# Nanobody design against a lipocalin-like protein

The target is a lipocalin-like domain-containing protein from Chitinophagaceae.

Target sequence: MKNILLFGFFFCTLAGCKKIIESTQENLVVKAMTDGQWKVTRFKRDTADVTANFAPYLFQFRTDNTVEALNNNAVESKGSWAADAAARTIVSSFNNNAALTLQLLNGTWTITNNSWTFVEAIQTVNGEVRTLRLDK

Starting nanobody, numbered sequentially along the chain: QVQLVESGGGLVQAGGSLRLSCGASGTNLILDVMGWYRQASGKQRELVASILSVGFTRYADSVKGRFTISRDNAKNTVYLQMNSLKPEDTAVYYCKAILIEVRSSDEYWGQGTQVTVSS

Predicted structure:
Amino acid sequence: MKNILLFGFFFCTLAGCKKIIESTQENLVVKAMTDGQWKVTRFKRDTADVTANFAPYLFQFRTDNTVEALNNNAVESKGSWAADAAARTIVSSFNNNAALTLQLLNGTWTITNNSWTFVEAIQTVNGEVRTLRLDK
Amino acid sequence: QVQLVESGGGLVQAGGSLRLSCGASGTNLILDVMGWYRQASGKQRELVASILSVGFTRYADSVKGRFTISRDNAKNTVYLQMNSLKPEDTAVYYCKAILIEVRSSDEYWGQGTQVTVSS
Repeated sequence: MKNILLFGFFFCTLAGCKKIIESTQENLVVKAMTDGQWKVTRFKRDTADVTANFAPYLFQFRTDNTVEALNNNAVESKGSWAADAAARTIVSSFNNNAALTLQLLNGTWTITNNSWTFVEAIQTVNGEVRTLRLDK
Repeated sequence: QVQLVESGGGLVQAGGSLRLSCGASGTNLILDVMGWYRQASGKQRELVASILSVGFTRYADSVKGRFTISRDNAKNTVYLQMNSLKPEDTAVYYCKAILIEVRSSDEYWGQGTQVTVSS
């Protein structure tokens, strides 16, 4: 399947590729996340679309497990992040004094779809389903 | 103000084990990221392992399966259990911590503890 090869090695979902991806080092996930800055292009709380609240923000992930929320190219808040490639999860944590919008990103997100340039993820917080899409 | 003190280094034969500890003082806050770096003679300092206050971990490829990082948030202490040690693990091991504030972060380093693995 030529199209599968073109879309990249890191995002294959076939059974054999799944085993290879699970043996693939978290370093590739870290390289993807830390390469460039990310924008929230979709955020839903159950059916409520609150994407517009994220409009001013860009996110810079760093290899030291810190992440910055940039507002108009200035750091507004810093948080921590980590990835678990085997579980296909990313955790993030912004301080309780950060903007409430940024605190919506806190917790453990399950990755439902991704490439080098986008991530889609889901989590449930006290019965509320949150869906997230990040794009470079 | 925040001070990190490493302990547990020493001389050990190849195949042996050591457990490093690093305690933080000078803050009541839980340190957001703690970890271990190492620097062999003539080499650059490299990440060995890191752990977030929420328990997520990261390891250098060269130590996966042999080393285990853990932490005790109540004591602000991080540990590195090093098993199946090899001569190439010989280095000074440094504790690192990051305290994340709203807009900034502060990075702290310990003085280092020598680990020597003899063949």

All structures and changes in binding described here are computed predictions, not measurements.

## CDR2 and CDR3 on the target's strands and loops

The first candidate, p.Phe56Val + p.Val102Leu, is predicted to stabilize the complex and becomes the incumbent. In CDR2, Val56 keeps the phenylalanine's contacts with target Ala82 and Val91 but no longer reaches Thr108. In CDR3, Leu102 preserves a backbone-to-backbone hydrogen bond with target Lys78 and extends to the loop residues Asn97 and Ala98. Either change, or both, could account for the gain.

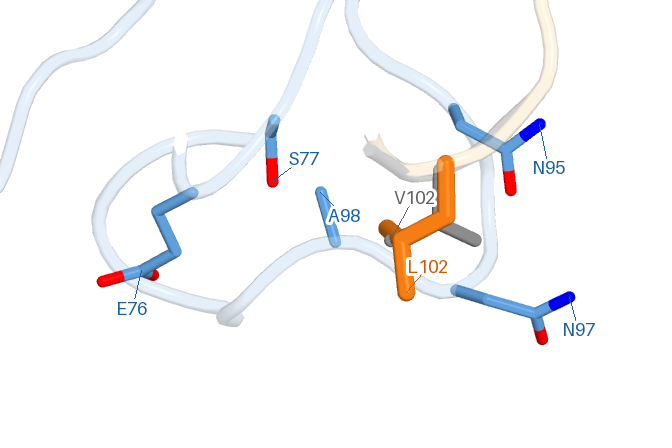
Close-up of p.Val102Leu near target Asn95, Asn97 and Ala98, with the old side chain gray, the new one orange and the target's residues blue. The close-ups each come from a single predicted structure, whose polar contacts are dashed; a bond that most other predictions lack is treated as absent in the text.

With p.Leu102Arg, predicted stability is about the same, and the incumbent stays. Arginine keeps the backbone bond to target Lys78 but gives up Asn97 and Ala98, while the binder's neighboring Arg103 settles against target Glu76. The leucine's loop contacts therefore seem dispensable, or at least replaceable.

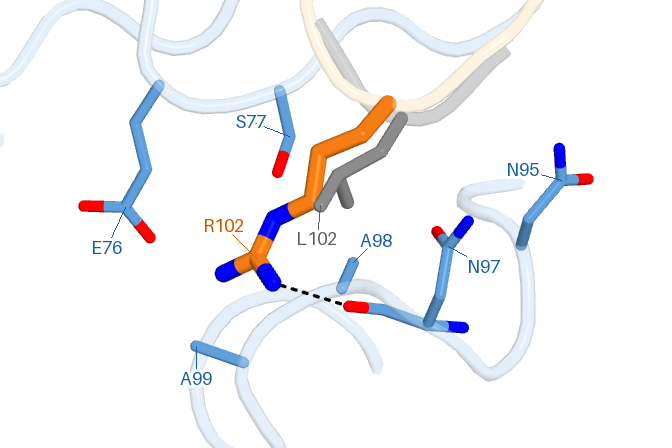
Close-up of p.Leu102Arg with target Glu76, Asn97 and Ala98.

The pair p.Arg58Tyr + p.Arg103His is predicted to destabilize the complex greatly and is dropped. Arg58 in CDR2 lies against target Val30 and hydrogen-bonds to the backbone of Thr63, whereas tyrosine only grazes Asn27 and Val30. In CDR3, His103 gains a hydrogen bond to the backbone of target Glu76, which the arginine only brushes in this model. Losing the Thr63 bond is a plausible cause, but the two effects cannot be separated.

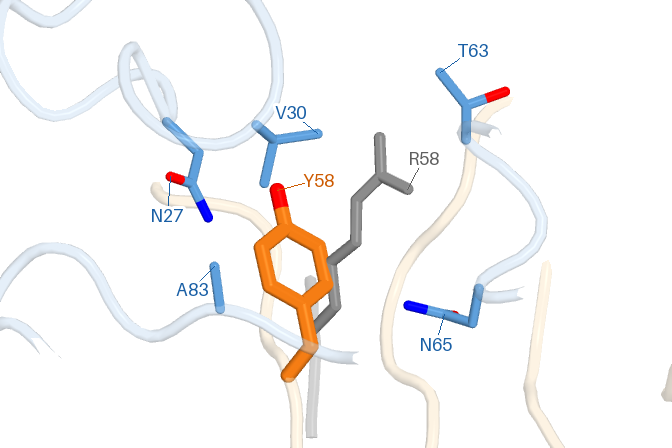
Close-up of p.Arg58Tyr with target Asn27, Val30 and Thr63.

Next, p.Ser104Val leaves predicted stability essentially unchanged and is not kept. Serine and valine both make only glancing contact with target Lys78, so added hydrophobic bulk at this CDR3 position apparently finds little to cover.

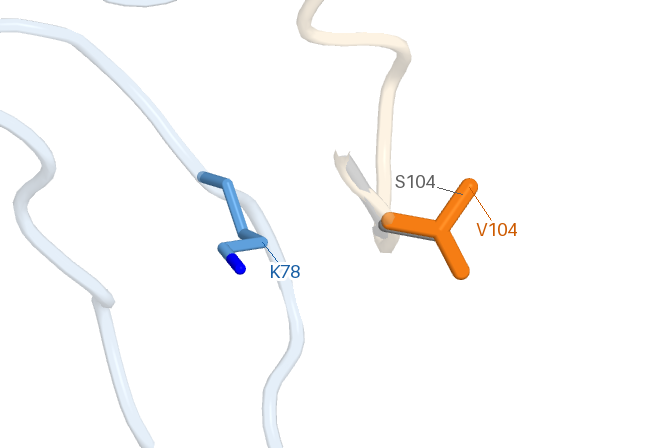
Close-up of p.Ser104Val beside target Lys78.

The change p.Leu102Ile is predicted to destabilize the complex, so leucine stays. The backbone bond to target Lys78 survives, but the side chain shifts from Asn97 and Ala98 to Asn95 and Asn97. Farther away, the binder's framework Asp61 loses its hydrogen bond to target Asn27. Isoleucine, like the original valine, branches next to the backbone and may fit this position less easily than leucine or arginine.

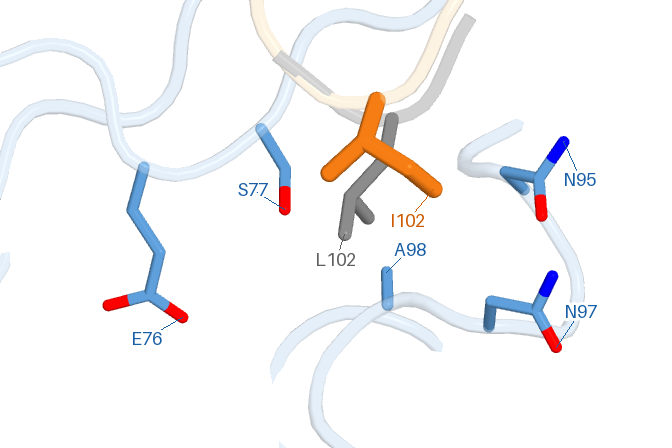
Close-up of p.Leu102Ile with target Asn95, Asn97 and Ala98.

For p.Ile98Phe + p.Leu102Phe, the prediction is a large destabilization, and neither change is kept. In the incumbent, CDR3's Ile98 rests on target Asp64 and Thr66, while Leu102 meets Lys78, Asn97 and Ala98. The candidate cannot be placed reliably on the target, so its contacts are unknown. One or both rings may be too bulky.

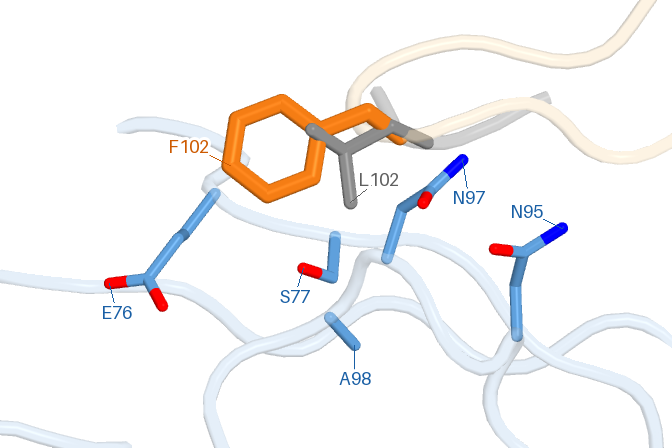
Close-up of p.Leu102Phe with target Glu76, Asn97 and Ala98.

## CDR1 and the CDR3 flank near target Lys78

In CDR1, p.Asn28Ser has no appreciable effect on predicted stability, and the incumbent stands. Neither residue touches the target consistently, which fits a position outside the interface.

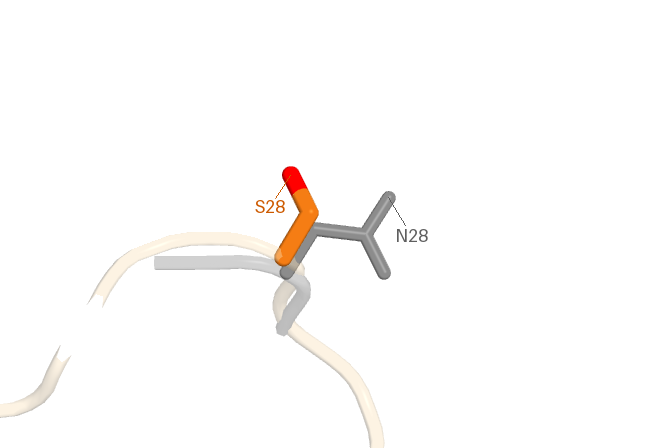
Close-up of p.Asn28Ser, with no target residue close enough to be drawn.

The candidate p.Ser104Gly is predicted to destabilize the complex and is set aside. Glycine skims target Lys78 just as serine does, so contacts do not explain the loss. Since valine is tolerated here, glycine's extra backbone freedom may be the problem, loosening CDR3.

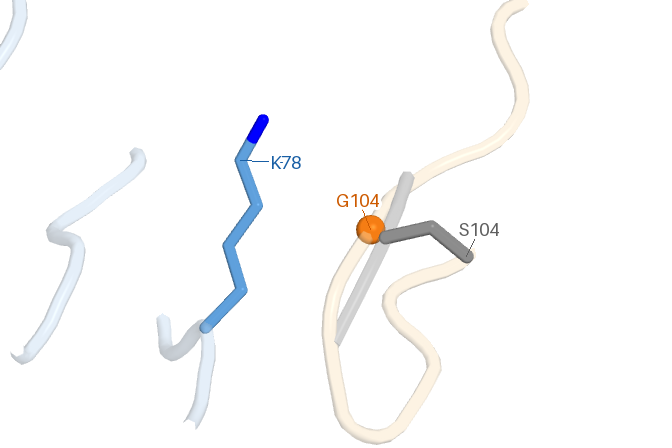
Close-up of p.Ser104Gly beside target Lys78.

## CDR2 and CDR3 around target Asp64 to Ala82

The change p.Leu52Ile is predicted to stabilize the complex, making this candidate the incumbent. Leucine in CDR2 touches target Asn65, Ser80, Trp81 and Ala82, while isoleucine keeps only Asn65 and Ala82. The binder's Glu107 also comes close to target Asp64, a pairing of like charges that would normally repel. These contacts do not explain the gain, though isoleucine's preference for extended backbones may help hold CDR2 in shape.

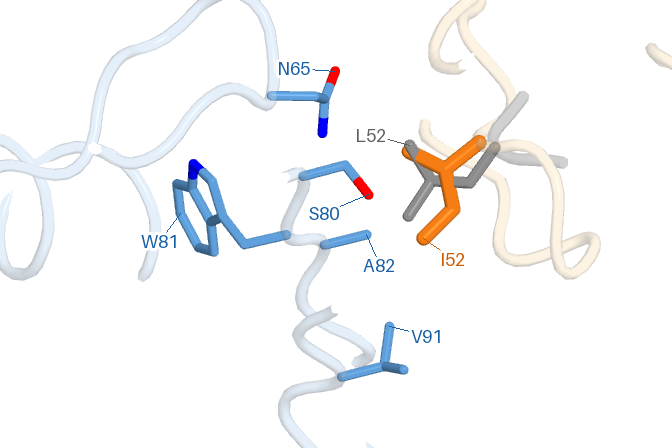
Close-up of p.Leu52Ile with target Asn65, Ser80, Trp81 and Ala82.

With p.Ser105Arg, the complex is predicted to be strongly destabilized, and serine is retained. Ser105 in CDR3 sits against target Lys78 and hydrogen-bonds to it. Arginine instead forms a salt bridge with Asp64 and lies along Thr66. The new charge pair apparently cannot replace the close polar fit to Lys78, and arginine's positive charge may be unwelcome near that lysine.

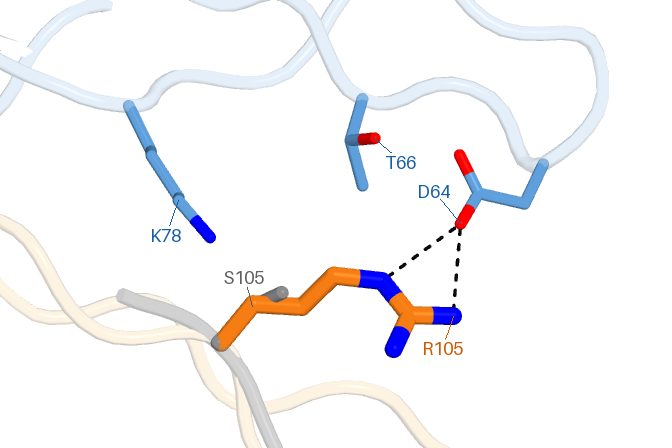
Close-up of p.Ser105Arg with target Asp64, Thr66 and Lys78.

A large destabilization is also predicted for p.Arg103Phe, which is discarded. In the current incumbent, Arg103 hydrogen-bonds to the backbone of target Glu76. Phenylalanine has no side-chain donor and merely brushes the strand from Val75 to Lys78. Both the lost bond and the lost positive charge near Glu76 may matter. The earlier histidine makes such a bond, but its accompanying change prevents a clean comparison.

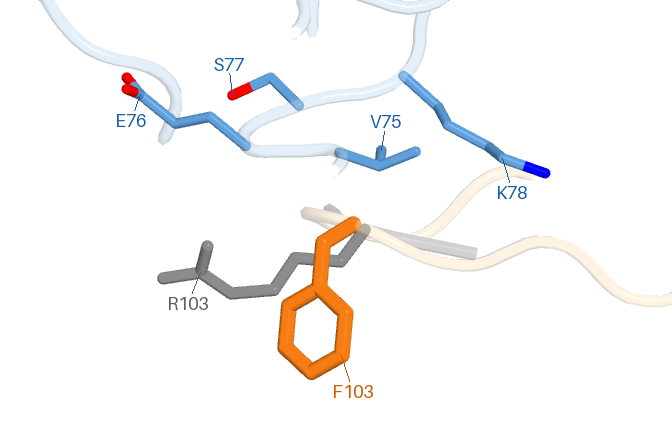
Close-up of p.Arg103Phe with target Val75, Glu76, Ser77 and Lys78.

## CDR2 near target Val91

The candidate p.Val54Gln is predicted to stabilize the complex and takes over as incumbent. Valine hardly reaches target Val91, whereas the longer glutamine rests against it, and the binder's Ile52 now contacts Val91 too. Glutamine's methylene groups probably help cover this hydrophobic residue while its amide can stay exposed to water.

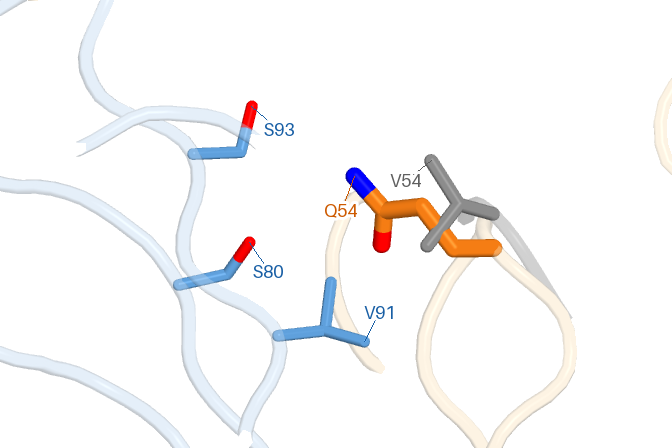
Close-up of p.Val54Gln with target Ser80, Val91 and Ser93.

Together, p.Val56His + p.Arg58Tyr are predicted to destabilize the complex severely, and the incumbent is unchanged. His56 touches target Val91 but loses Ala82, and Tyr58 keeps Val30 but lacks the bond to Thr63. The binder's Ile52 and Gln54 both lose contact with Val91. Both candidates carrying Tyr58 lose the Thr63 bond and fare much worse, which casts suspicion on that change without isolating it.

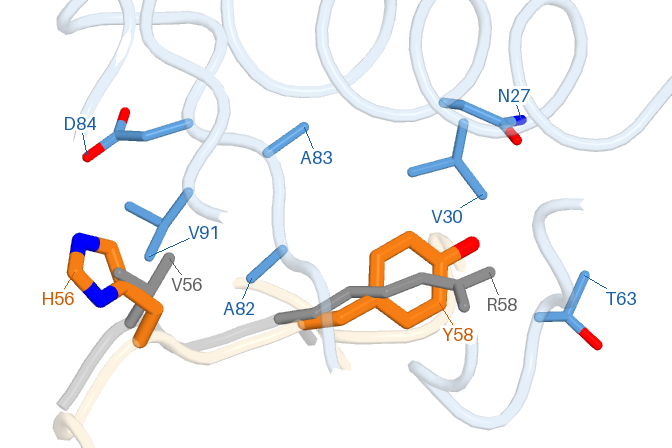
Close-up of p.Val56His + p.Arg58Tyr with target Val30, Thr63, Ala82 and Val91.

The reversion p.Ile52Leu is predicted to destabilize the complex greatly, so isoleucine remains. Leucine regains target Ser80 and Trp81 but gives up Val91, and the binder's Glu107 is no longer near target Asp64. Isoleucine is thus favored with either valine or glutamine at binder position 54, suggesting that its shape matters more than how many residues it touches.

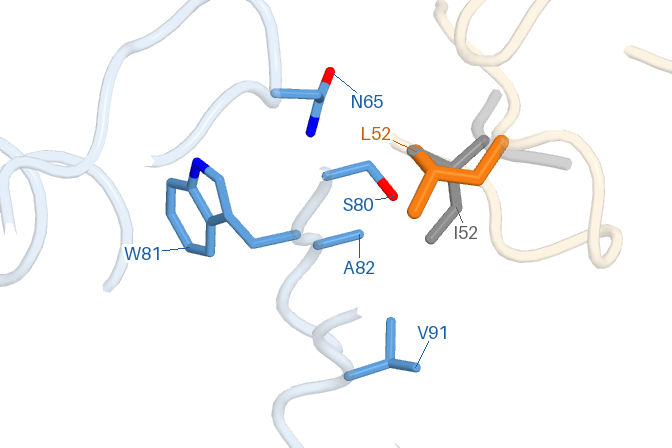
Close-up of p.Ile52Leu with target Asn65, Ser80, Trp81, Ala82 and Val91.

## CDR1 and the framework

Predicted stability is about level with p.Ile30Val, and the change is not adopted. Neither side chain at this CDR1 position makes lasting contact with the target. The binder's framework Lys64 picks up a contact with target Ser23, with no evident benefit.

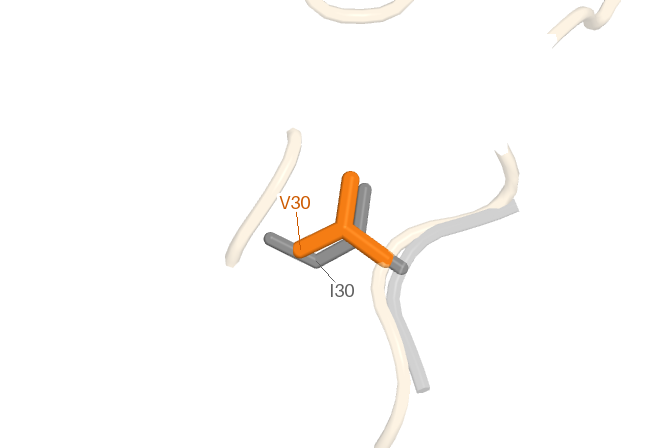
Close-up of p.Ile30Val, with no target residue close enough to be drawn.

## The interface as a whole

The best design carries p.Leu52Ile + p.Val54Gln + p.Phe56Val + p.Val102Leu. Its interface is modelled with confidence, and its complex is predicted to be far more stable than the starting one.

Final nanobody: QVQLVESGGGLVQAGGSLRLSCGASGTNLILDVMGWYRQASGKQRELVASIISQGVTRYADSVKGRFTISRDNAKNTVYLQMNSLKPEDTAVYYCKAILIELRSSDEYWGQGTQVTVSS

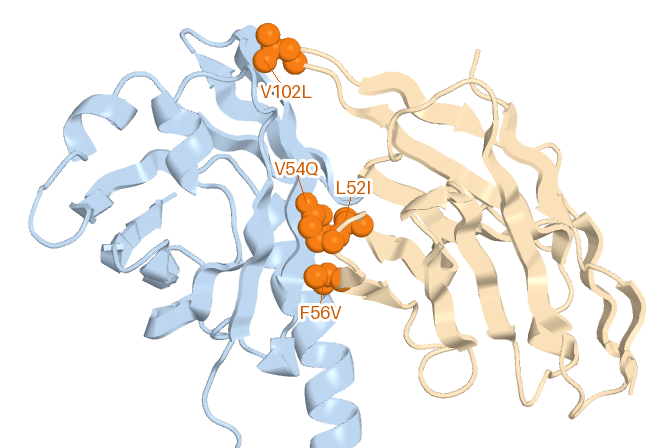
The whole final complex, with the target pale blue, the binder pale orange and side chains that differ from the start as orange spheres.

In CDR2, the predictions favor Ile52, Gln54 and Val56 gathered around target Val91, with the isoleucine and valine also covering Ala82. They favor keeping Arg58, which reaches the backbone of target Thr63. Several untested binder positions support this face: Val33 and Ser50 meet target Asn65, Asp61 hydrogen-bonds to Ser23 and Asn27, and Lys64 forms a salt bridge with Glu26.

In CDR3, aliphatic Ile98 and Ile100 cover target Asp64, Thr66 and Lys78 to Ser80. The predictions favor leucine or arginine at 102, whose backbone pairs with target Lys78, along with arginine at 103 near Glu76 and a small polar serine at 105 for Lys78.

They disfavor leucine at binder position 52, isoleucine at 102, phenylalanine at 103, glycine at 104 and arginine at 105. Tyrosine at 58, histidine at 56 or 103, and phenylalanine at 98 or 102 are suspect, but appear only in paired changes. The conservative swaps at CDR1 positions 28 and 30 offer no predicted gain.